Binder design against a Rieske (2Fe-2S) protein

The target is the Rieske (2Fe-2S) protein from a Flavobacteriales bacterium, possibly a single domain of it.

Target sequence: MLVDRIRWHRVSDDRVSALPEGALVRAVVASKAVCFIRSGGGMRAVLDQCPHQGKSFQGGWCEEGFLVCPWHRFQFDPTTGRSRHGTTTHLTTFPLEMRADGLYIGFEYTTFSLFGLDLW

Starting minibinder: QFKNYEDLKILEKRVFEGEEFSMVNLRAEDDDGNEIFVSLNKYKKDDGIYTDAYMQSEDSDVYKKVSLLRDDGKSIYIRVDDDGEEKVYKISNV

Predicted complex (target, then binder):
């Protein structure tokens, strides 16, 4: 049976936990480029690839609760991934968990489960 | 003094101040009109303040850490190694 699972990775980049309000930083976690954003006192994580032209969000910021891509000023809700300006392309978002030893990010994957055992 | 550098024109500057970490983000323009983004990341540590510099240009898909060669209080100089070709940029009024 194909099932969707989440693999959790510890975020080891010290810049992420120290981000000031409205700032963002690109960090690589488990070979995936992630944009971390502090907005409204909370942390958000999105794929560091703007849907418009595939560029990094680095150099951007968060304003009025929206992530602003620096290249062409496209804006996205970093919680839902939805474009403020009504495009059909959504930004990929990732779940975050604060655990006793730090911040964790979840990446979805699909596997085959047999008798309660994942084959990969 | 660096003899061979390209001046970058600052188009926009944003400063994010934190207790342990501050960020200065610059949108700049090179001589050819290409946009270049530079981020200065300043960490306060027990033994001092560390500054890292990062850069991405419009004509590159690579966001990378670069060398901060000098900060004289008015200008910074950064060095980028692009496939064995070193280039130095000067950014005034940072």
């Amino acid at each position: 049976m194909l099932v969707d699972r989440i693999r959790w990775h510890r975020v080891s980049d010290d810049r992420v936990s120290a981000l000031p309000e409205g700032a963002l930083v690109r960090a690589v976690v488990a070979s995936k480029a992630v944009c971390f954003i502090r907005s409204g006192g909370g942390m958000r994580a999105v794929l560091d690839q703007c849907p418009h032209q595939g560029k990094s969000f680095q150099g951007g910021w968060c304003e009025e609760g929206f992530l602003v891509c620096p290249w062409h000023r496209f804006q996205f809700d970093p919680t839902t991934g939805r474009s403020r300006h009504g495009t059909t392309t959504h930004l990929t978002t990732f779940p975050l968990e604060m655990r006793a030893d730090g911040l964790y990010i979840g990446f979805e994957y699909t596997t085959f489960s047999l008798f309660g055992l994942d084959l990969w | 003094q660096f003899k061979n550098y390209e001046d970058l024109k600052i188009l926009e500057k944003r400063v994010f101040e934190g207790e342990e970490f501050s960020m200065v983000n610059l949108r700049a323009e090179d001589d050819d009109g290409n946009e270049i983004f530079v981020s200065l990341n300043k960490y306060k540590k027990d033994d001092g303040i560390y500054t890292d510099a990062y850069m991405q240009s419009e004509d590159s898909d690579v966001y990378k850490k670069v060398s901060l060669l000098r900060d004289d209080g008015k200008s910074i100089y950064i060095r980028v190694d692009d496939d064995g070709e070193e280039k130095v940029y000067k950014i005034s009024n940072v």

Nothing here is measured at the bench: every structure and every effect on binding is a computed prediction.

1. We begin with F16M in the binder's first strand, where phenylalanine rests against the target's P20, G22, A23 and W61. A note on this replacement: predicted binding goes down. Methionine keeps only A23, and new contacts elsewhere, including a hydrogen bond from binder N25 to the backbone of target G60, do not compensate. A broad ring probably covers this patch better than a flexible chain. The starting sequence remains our working design.

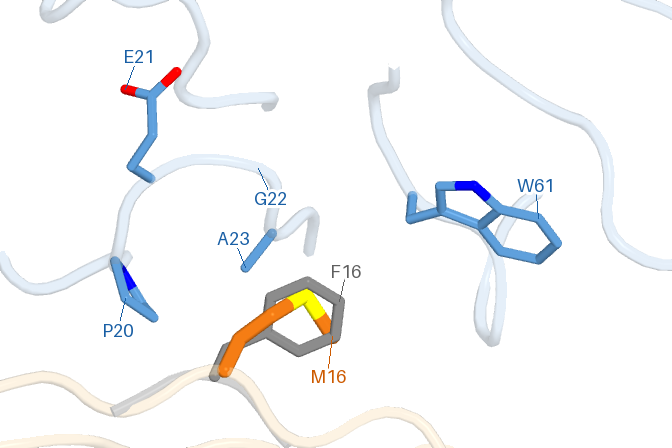
F16M beside target P20, G22, A23 and W61, with the old side chain gray, the new one orange and target residues blue. These views use one predicted model apiece and draw its polar contacts as dashes; the text follows the consensus of the predictions, so the two can differ.

2. F16Q puts a polar amide in place of that same ring. In the model, it appears to compromise binding. Glutamine also holds only A23, although the binder gains hydrogen bonds to target K55 and S56. Since an oily and a polar replacement both fall short, the lost ring is the likely cause. We keep F16.

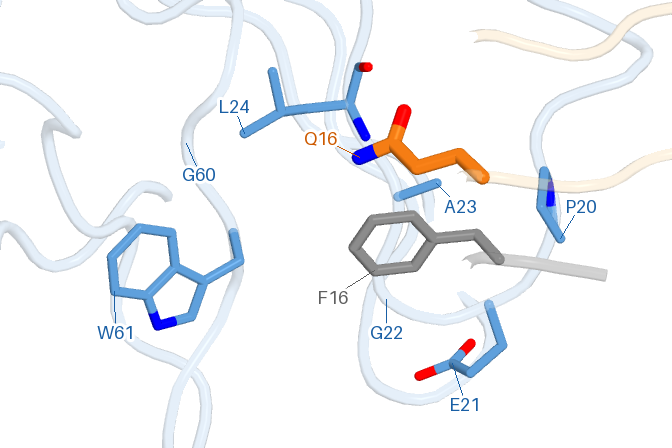
F16Q with target P20, G22, A23 and W61.

3. This mutant combines E17T, M23P and Y63L. On the first two strands, binder E17 grazes target P20 and M23 grazes L19 and L24, while Y63, in a loop, lies against target Q58. Think of the set as a large downgrade to predicted binding. No reliable bound arrangement emerges, and we drop it. Proline may disrupt the strand's backbone hydrogen bonding, but we cannot separate the three effects.

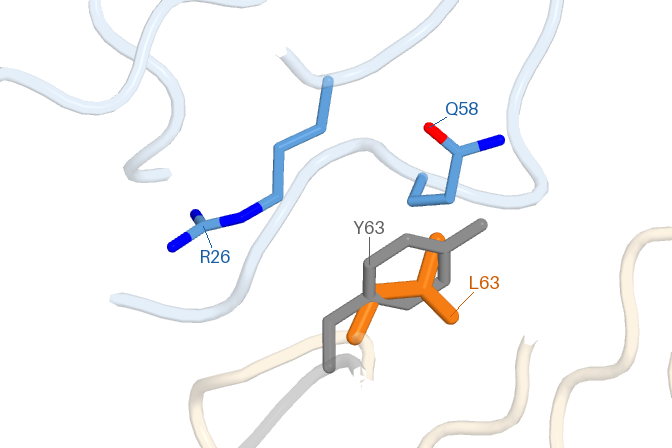
Y63L overlaid on the working design's pose, near target R26 and Q58.

4. Next come E12D, R14M and Y43W. In the binder's first strand, E12 forms a salt bridge with target R73 and R14 leans on target W61; in its third, Y43 meets target R15. For this trio, computed binding goes down. Yet all those contacts survive, and tryptophan also reaches target D14 and A18. The contacts do not explain the loss, and the working design stands.

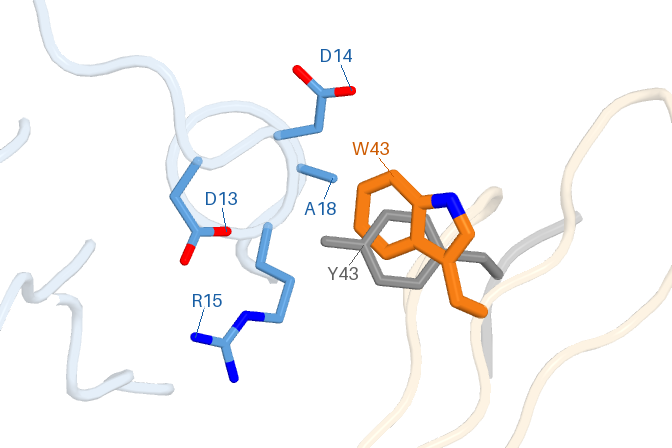
Y43W with target D14, R15 and A18.

5. R27Q removes a positive charge from the binder's second strand, close to the target's positive R73. By the prediction, it appears to be neutral. Glutamine only brushes target P70 and R73. Perhaps the repulsion costs little to begin with, as can happen when water screens charges. R27 stays.

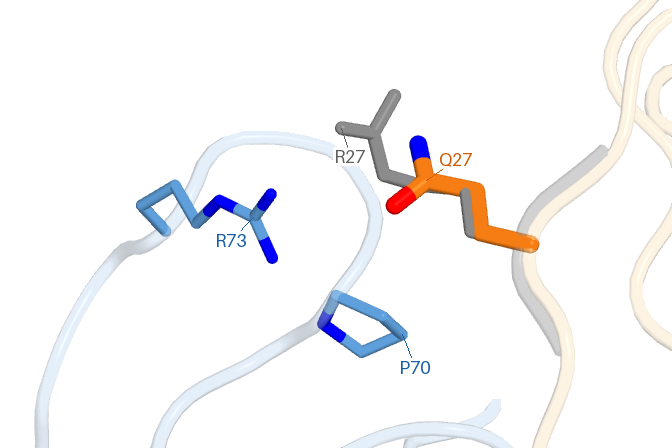
R27Q with target P70 and R73.

6. Now take F37I, Y43L and S57E. On the binder's third strand, F37 sits against target P70 and W71 and Y43 against R15; on the fourth, S57 skims target K55 and W71. Read this mutant as a severe downgrade to expected binding. The model cannot place it with confidence, so we have no contacts to tell us which replacement matters. None is kept.

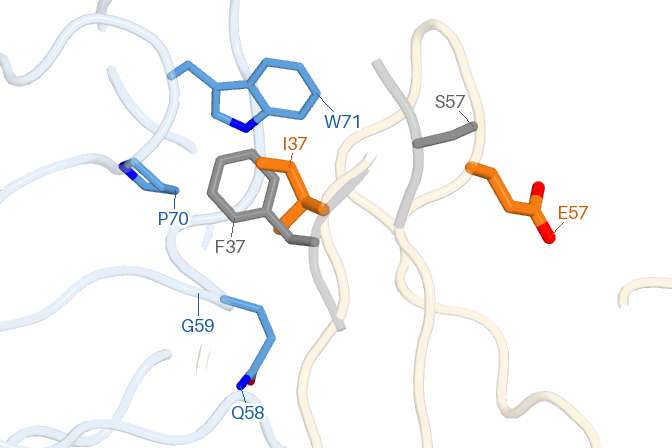
F37I and S57E with target Q58, G59, P70 and W71.

7. R14K, F16W and R27L arrive together. Binder R14 and F16 both touch target W61, and R27 lies near target R73. The result to note: predicted binding drops sharply, with no dependable docked structure. Tryptophan may be too bulky, or lysine may be a poor substitute for arginine's flat end, but neither idea is tested alone. We discard the set.

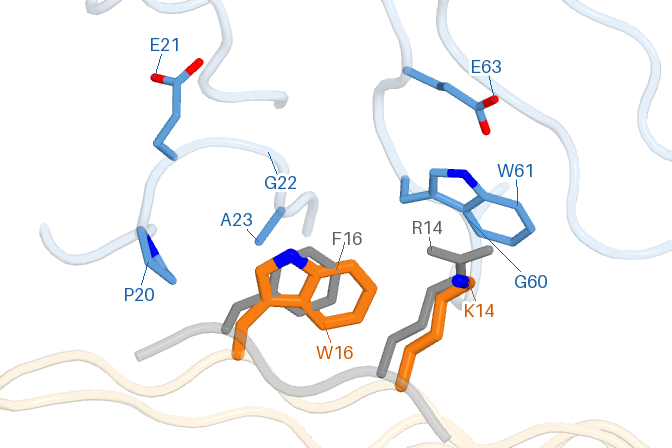
F16W and R14K with target P20, A23, W61 and E63.

8. R14V changes only the binder arginine that lies on target W61. According to the calculation, it appears to compromise binding badly, leaving no trustworthy complex. A short, branched valine plausibly cannot reach across the tryptophan ring as arginine does. We retain R14.

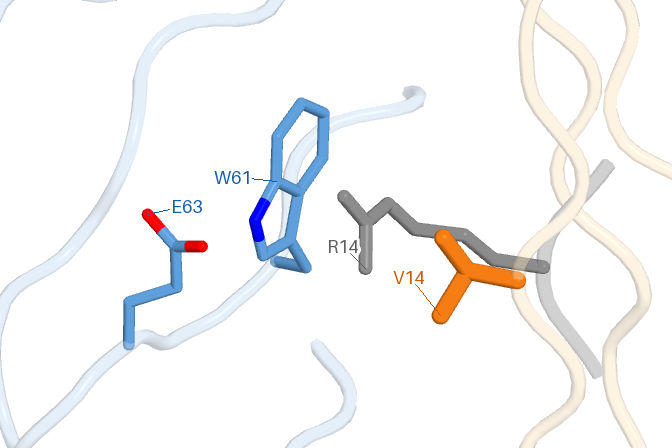
R14V with target W61 and E63.

9. F37L revisits the third-strand ring that contacts target P70 and W71. Think of it as an upgrade to predicted binding. Leucine keeps both partners, while binder M23 gains packing with target L24 and N25 bonds to the backbone of target G60. Those gains also occur with F16M, so they are not a sufficient explanation. Leucine's particular shape may simply suit this hydrophobic spot. F37L enters the working design.

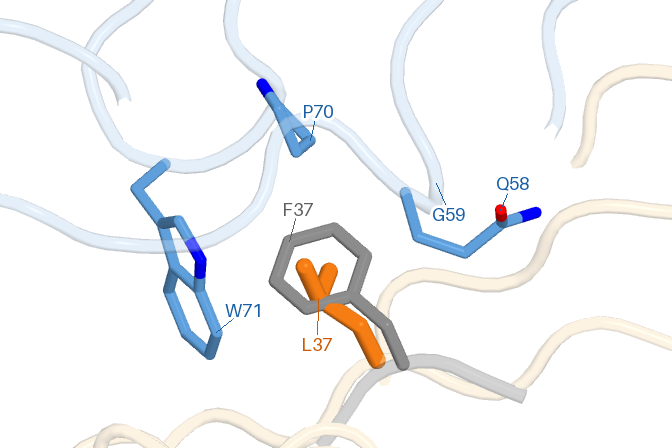
F37L with target Q58, G59, P70 and W71.

10. N41E, further along that strand, replaces an asparagine that hardly reaches target R15. Here, modelled binding goes up. Glutamate forms a salt bridge with R15 and a hydrogen bond with target Q58, and binder M23 settles against target V25. Extra length and a negative charge probably let this position engage the arginine. We carry N41E forward.

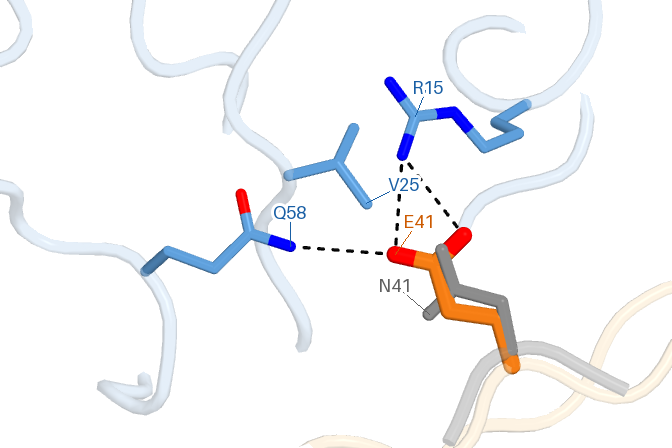
N41E with target R15, V25 and Q58.

11. This mutant carries D52N, Y63I and I91L. Binder Y63 touches target Q58, whereas D52 and I91, in the fourth and seventh strands, make no lasting contact with the target. In the model, the combination appears to boost binding. Isoleucine still meets Q58, and the other two remain out of steady contact. Binder S39 gains a hydrogen bond to Q58 as E41 loses its own, and Y43 now rests on target D14 and bonds to its backbone. The interface may be settling into a better fit, though no single replacement can take the credit. All three join the working design.

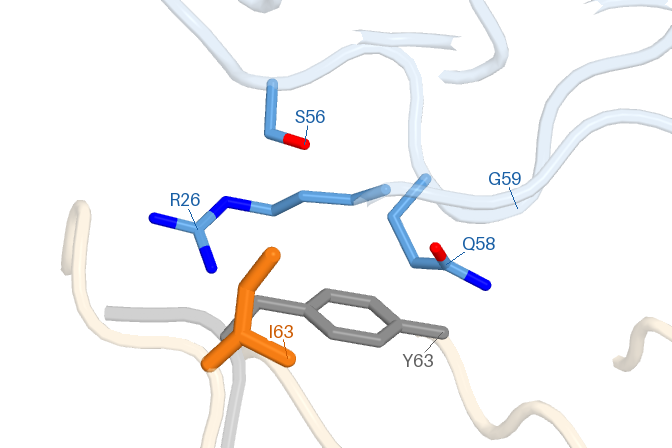
Y63I with target R26, S56, Q58 and G59.

12. E20S alters a binder loop residue that just grazes target A18. Consider it a neutral replacement for predicted binding. Serine makes equally little contact, which suggests that this position contributes little. We stay with E20.

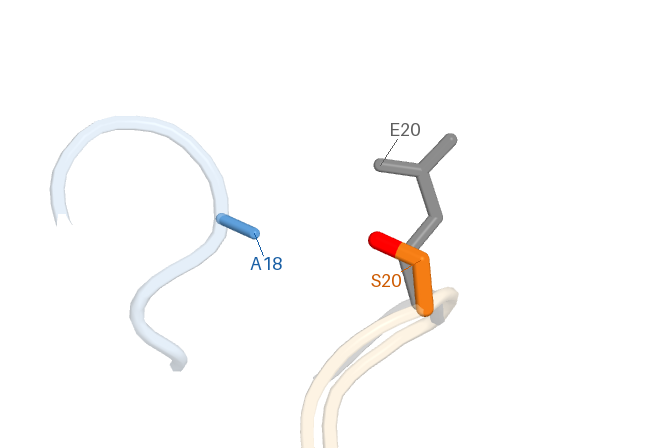
E20S beside target A18.

13. M23D replaces the second-strand methionine lying against target V25. A note on this one: expected binding falls. Aspartate loses V25 and only brushes target L24. Binder E41 also loses its packing with target R15, although Y54 gains a hydrogen bond there and I63 reaches target R26. A short, charged side chain is probably a poor match for these hydrophobic neighbours. M23 stays.

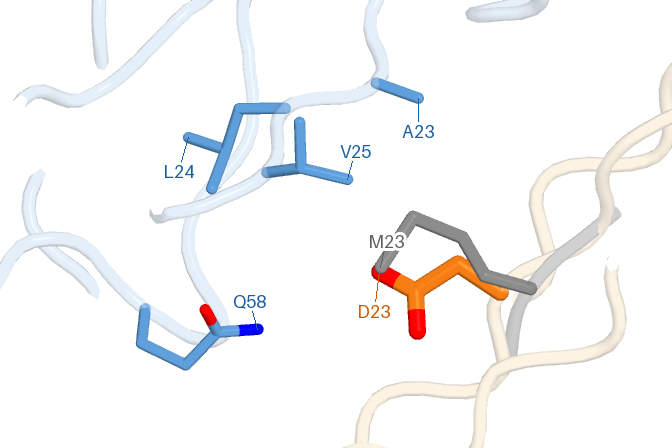
M23D with target A23, L24, V25 and Q58.

14. Now we have F16R, E17A and M23L. In the working design, F16 covers target G22, A23 and W61, E17 skims P20, and M23 contacts V25. By the prediction, this set appears to compromise binding severely. There is no convincing bound structure, and we leave it behind. Losing the F16 ring is a reasonable suspect given the first two mutants, but the other replacements may contribute.

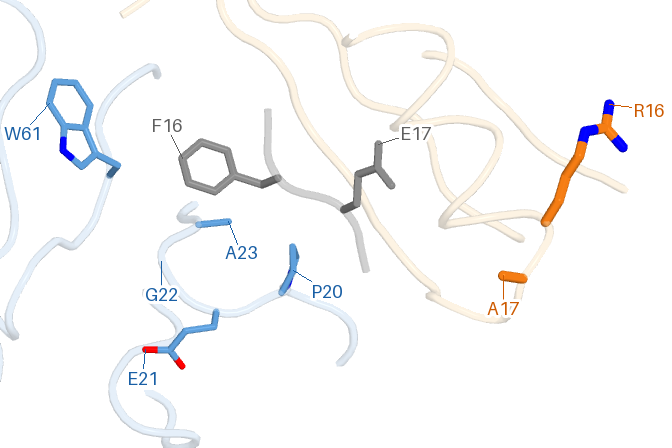
F16R and E17A overlaid on the working design's pose, near target P20, G22, A23 and W61.

15. R14F, S39I and E41Y change the binder's first and third strands. R14 lies on target W61 near R73, S39 hydrogen-bonds to target Q58, and E41 pairs with target R15. Think of these as a major downgrade to computed binding. F14 still touches W61, I39 meets target Q58 and G59, and Y41 contacts target R15 and V25 while bonding to Q58. However, the salt bridge is gone, binder F21 and M23 lose V25, and Y43 loses its bond to target D14. The new packing probably cannot repay those losses, though the blame cannot be divided. We keep none of them.

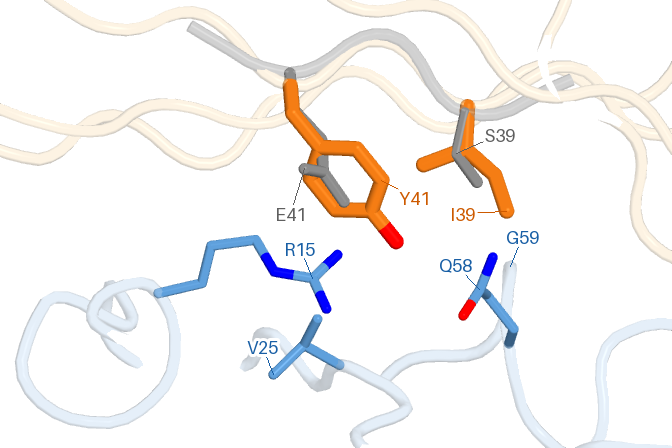
E41Y and S39I with target R15, V25, Q58 and G59.

16. F21L trims a second-strand ring that nestles among target R15, A18, L19 and V25. This time, predicted binding stays put. Leucine trades V25 for target P20, binder F16 also reaches P20, and S39 loses its bond to target Q58. A smaller hydrophobic side chain seems adequate here, but the working design keeps F21.

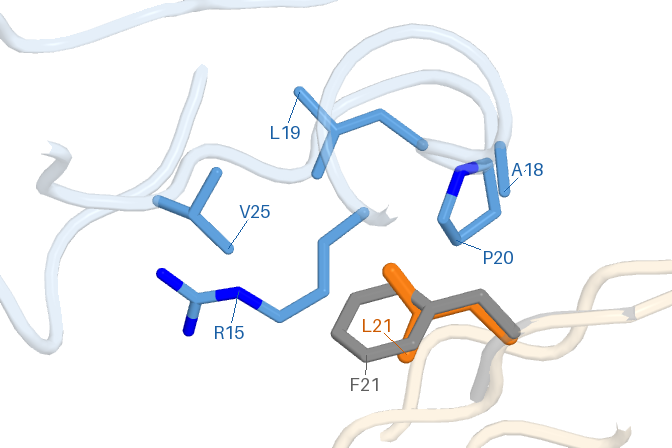
F21L with target R15, A18, L19, P20 and V25.

17. S57M lengthens a fourth-strand residue at the fringe of target K55 and W71. In the calculation, it appears to be neutral. Methionine engages them no more than serine does, so its extra length presumably finds nothing useful to cover. S57 remains.

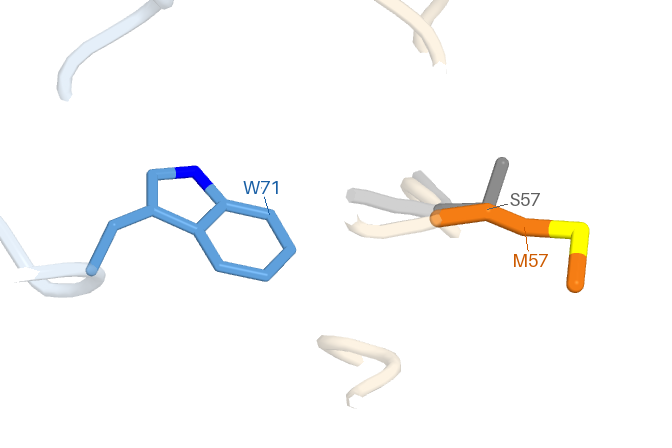
S57M beside target W71.

The best design overall is mutant 11, carrying F37L, N41E, D52N, Y63I and I91L. It is predicted to bind far better than the starting design, and its interface is modelled with confidence.

Final sequence: QFKNYEDLKILEKRVFEGEEFSMVNLRAEDDDGNEILVSLEKYKKDDGIYTNAYMQSEDSDVIKKVSLLRDDGKSIYIRVDDDGEEKVYKLSNV

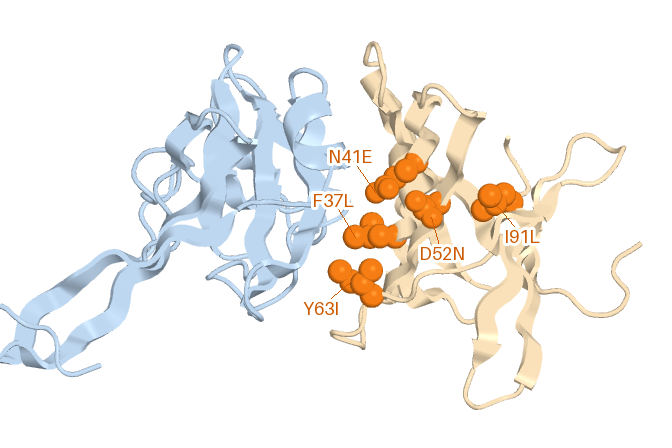
The final complex, with the target pale blue, the binder pale orange and side chains that differ from the start as orange spheres.

So what does this target want from a binder? Around target W61, the predictions favor arginine at binder position 14 and phenylalanine at 16. They favor hydrophobic side chains of suitable shape elsewhere: leucine at 37 against target P70 and W71, methionine at 23 against V25, and phenylalanine or leucine at 21 against A18 and L19.

They also favor complementary charge, most clearly glutamate at binder position 41 opposite target R15. The final model also pairs binder E12, K45 and D61 with target R73, D14 and K55, respectively, and has binder N25 and S39 hydrogen-bonding to the target loop from Q58 to G60, though none of these is tested alone. Isoleucine at binder position 63 is supported only alongside N52 and L91.

The predictions argue against removing the binder's F16 ring, shortening R14 to valine or putting aspartate at 23. On the weaker evidence of combined replacements, they also discourage proline in the second strand and trading the polar S39 and E41 for bulkier, more hydrophobic side chains.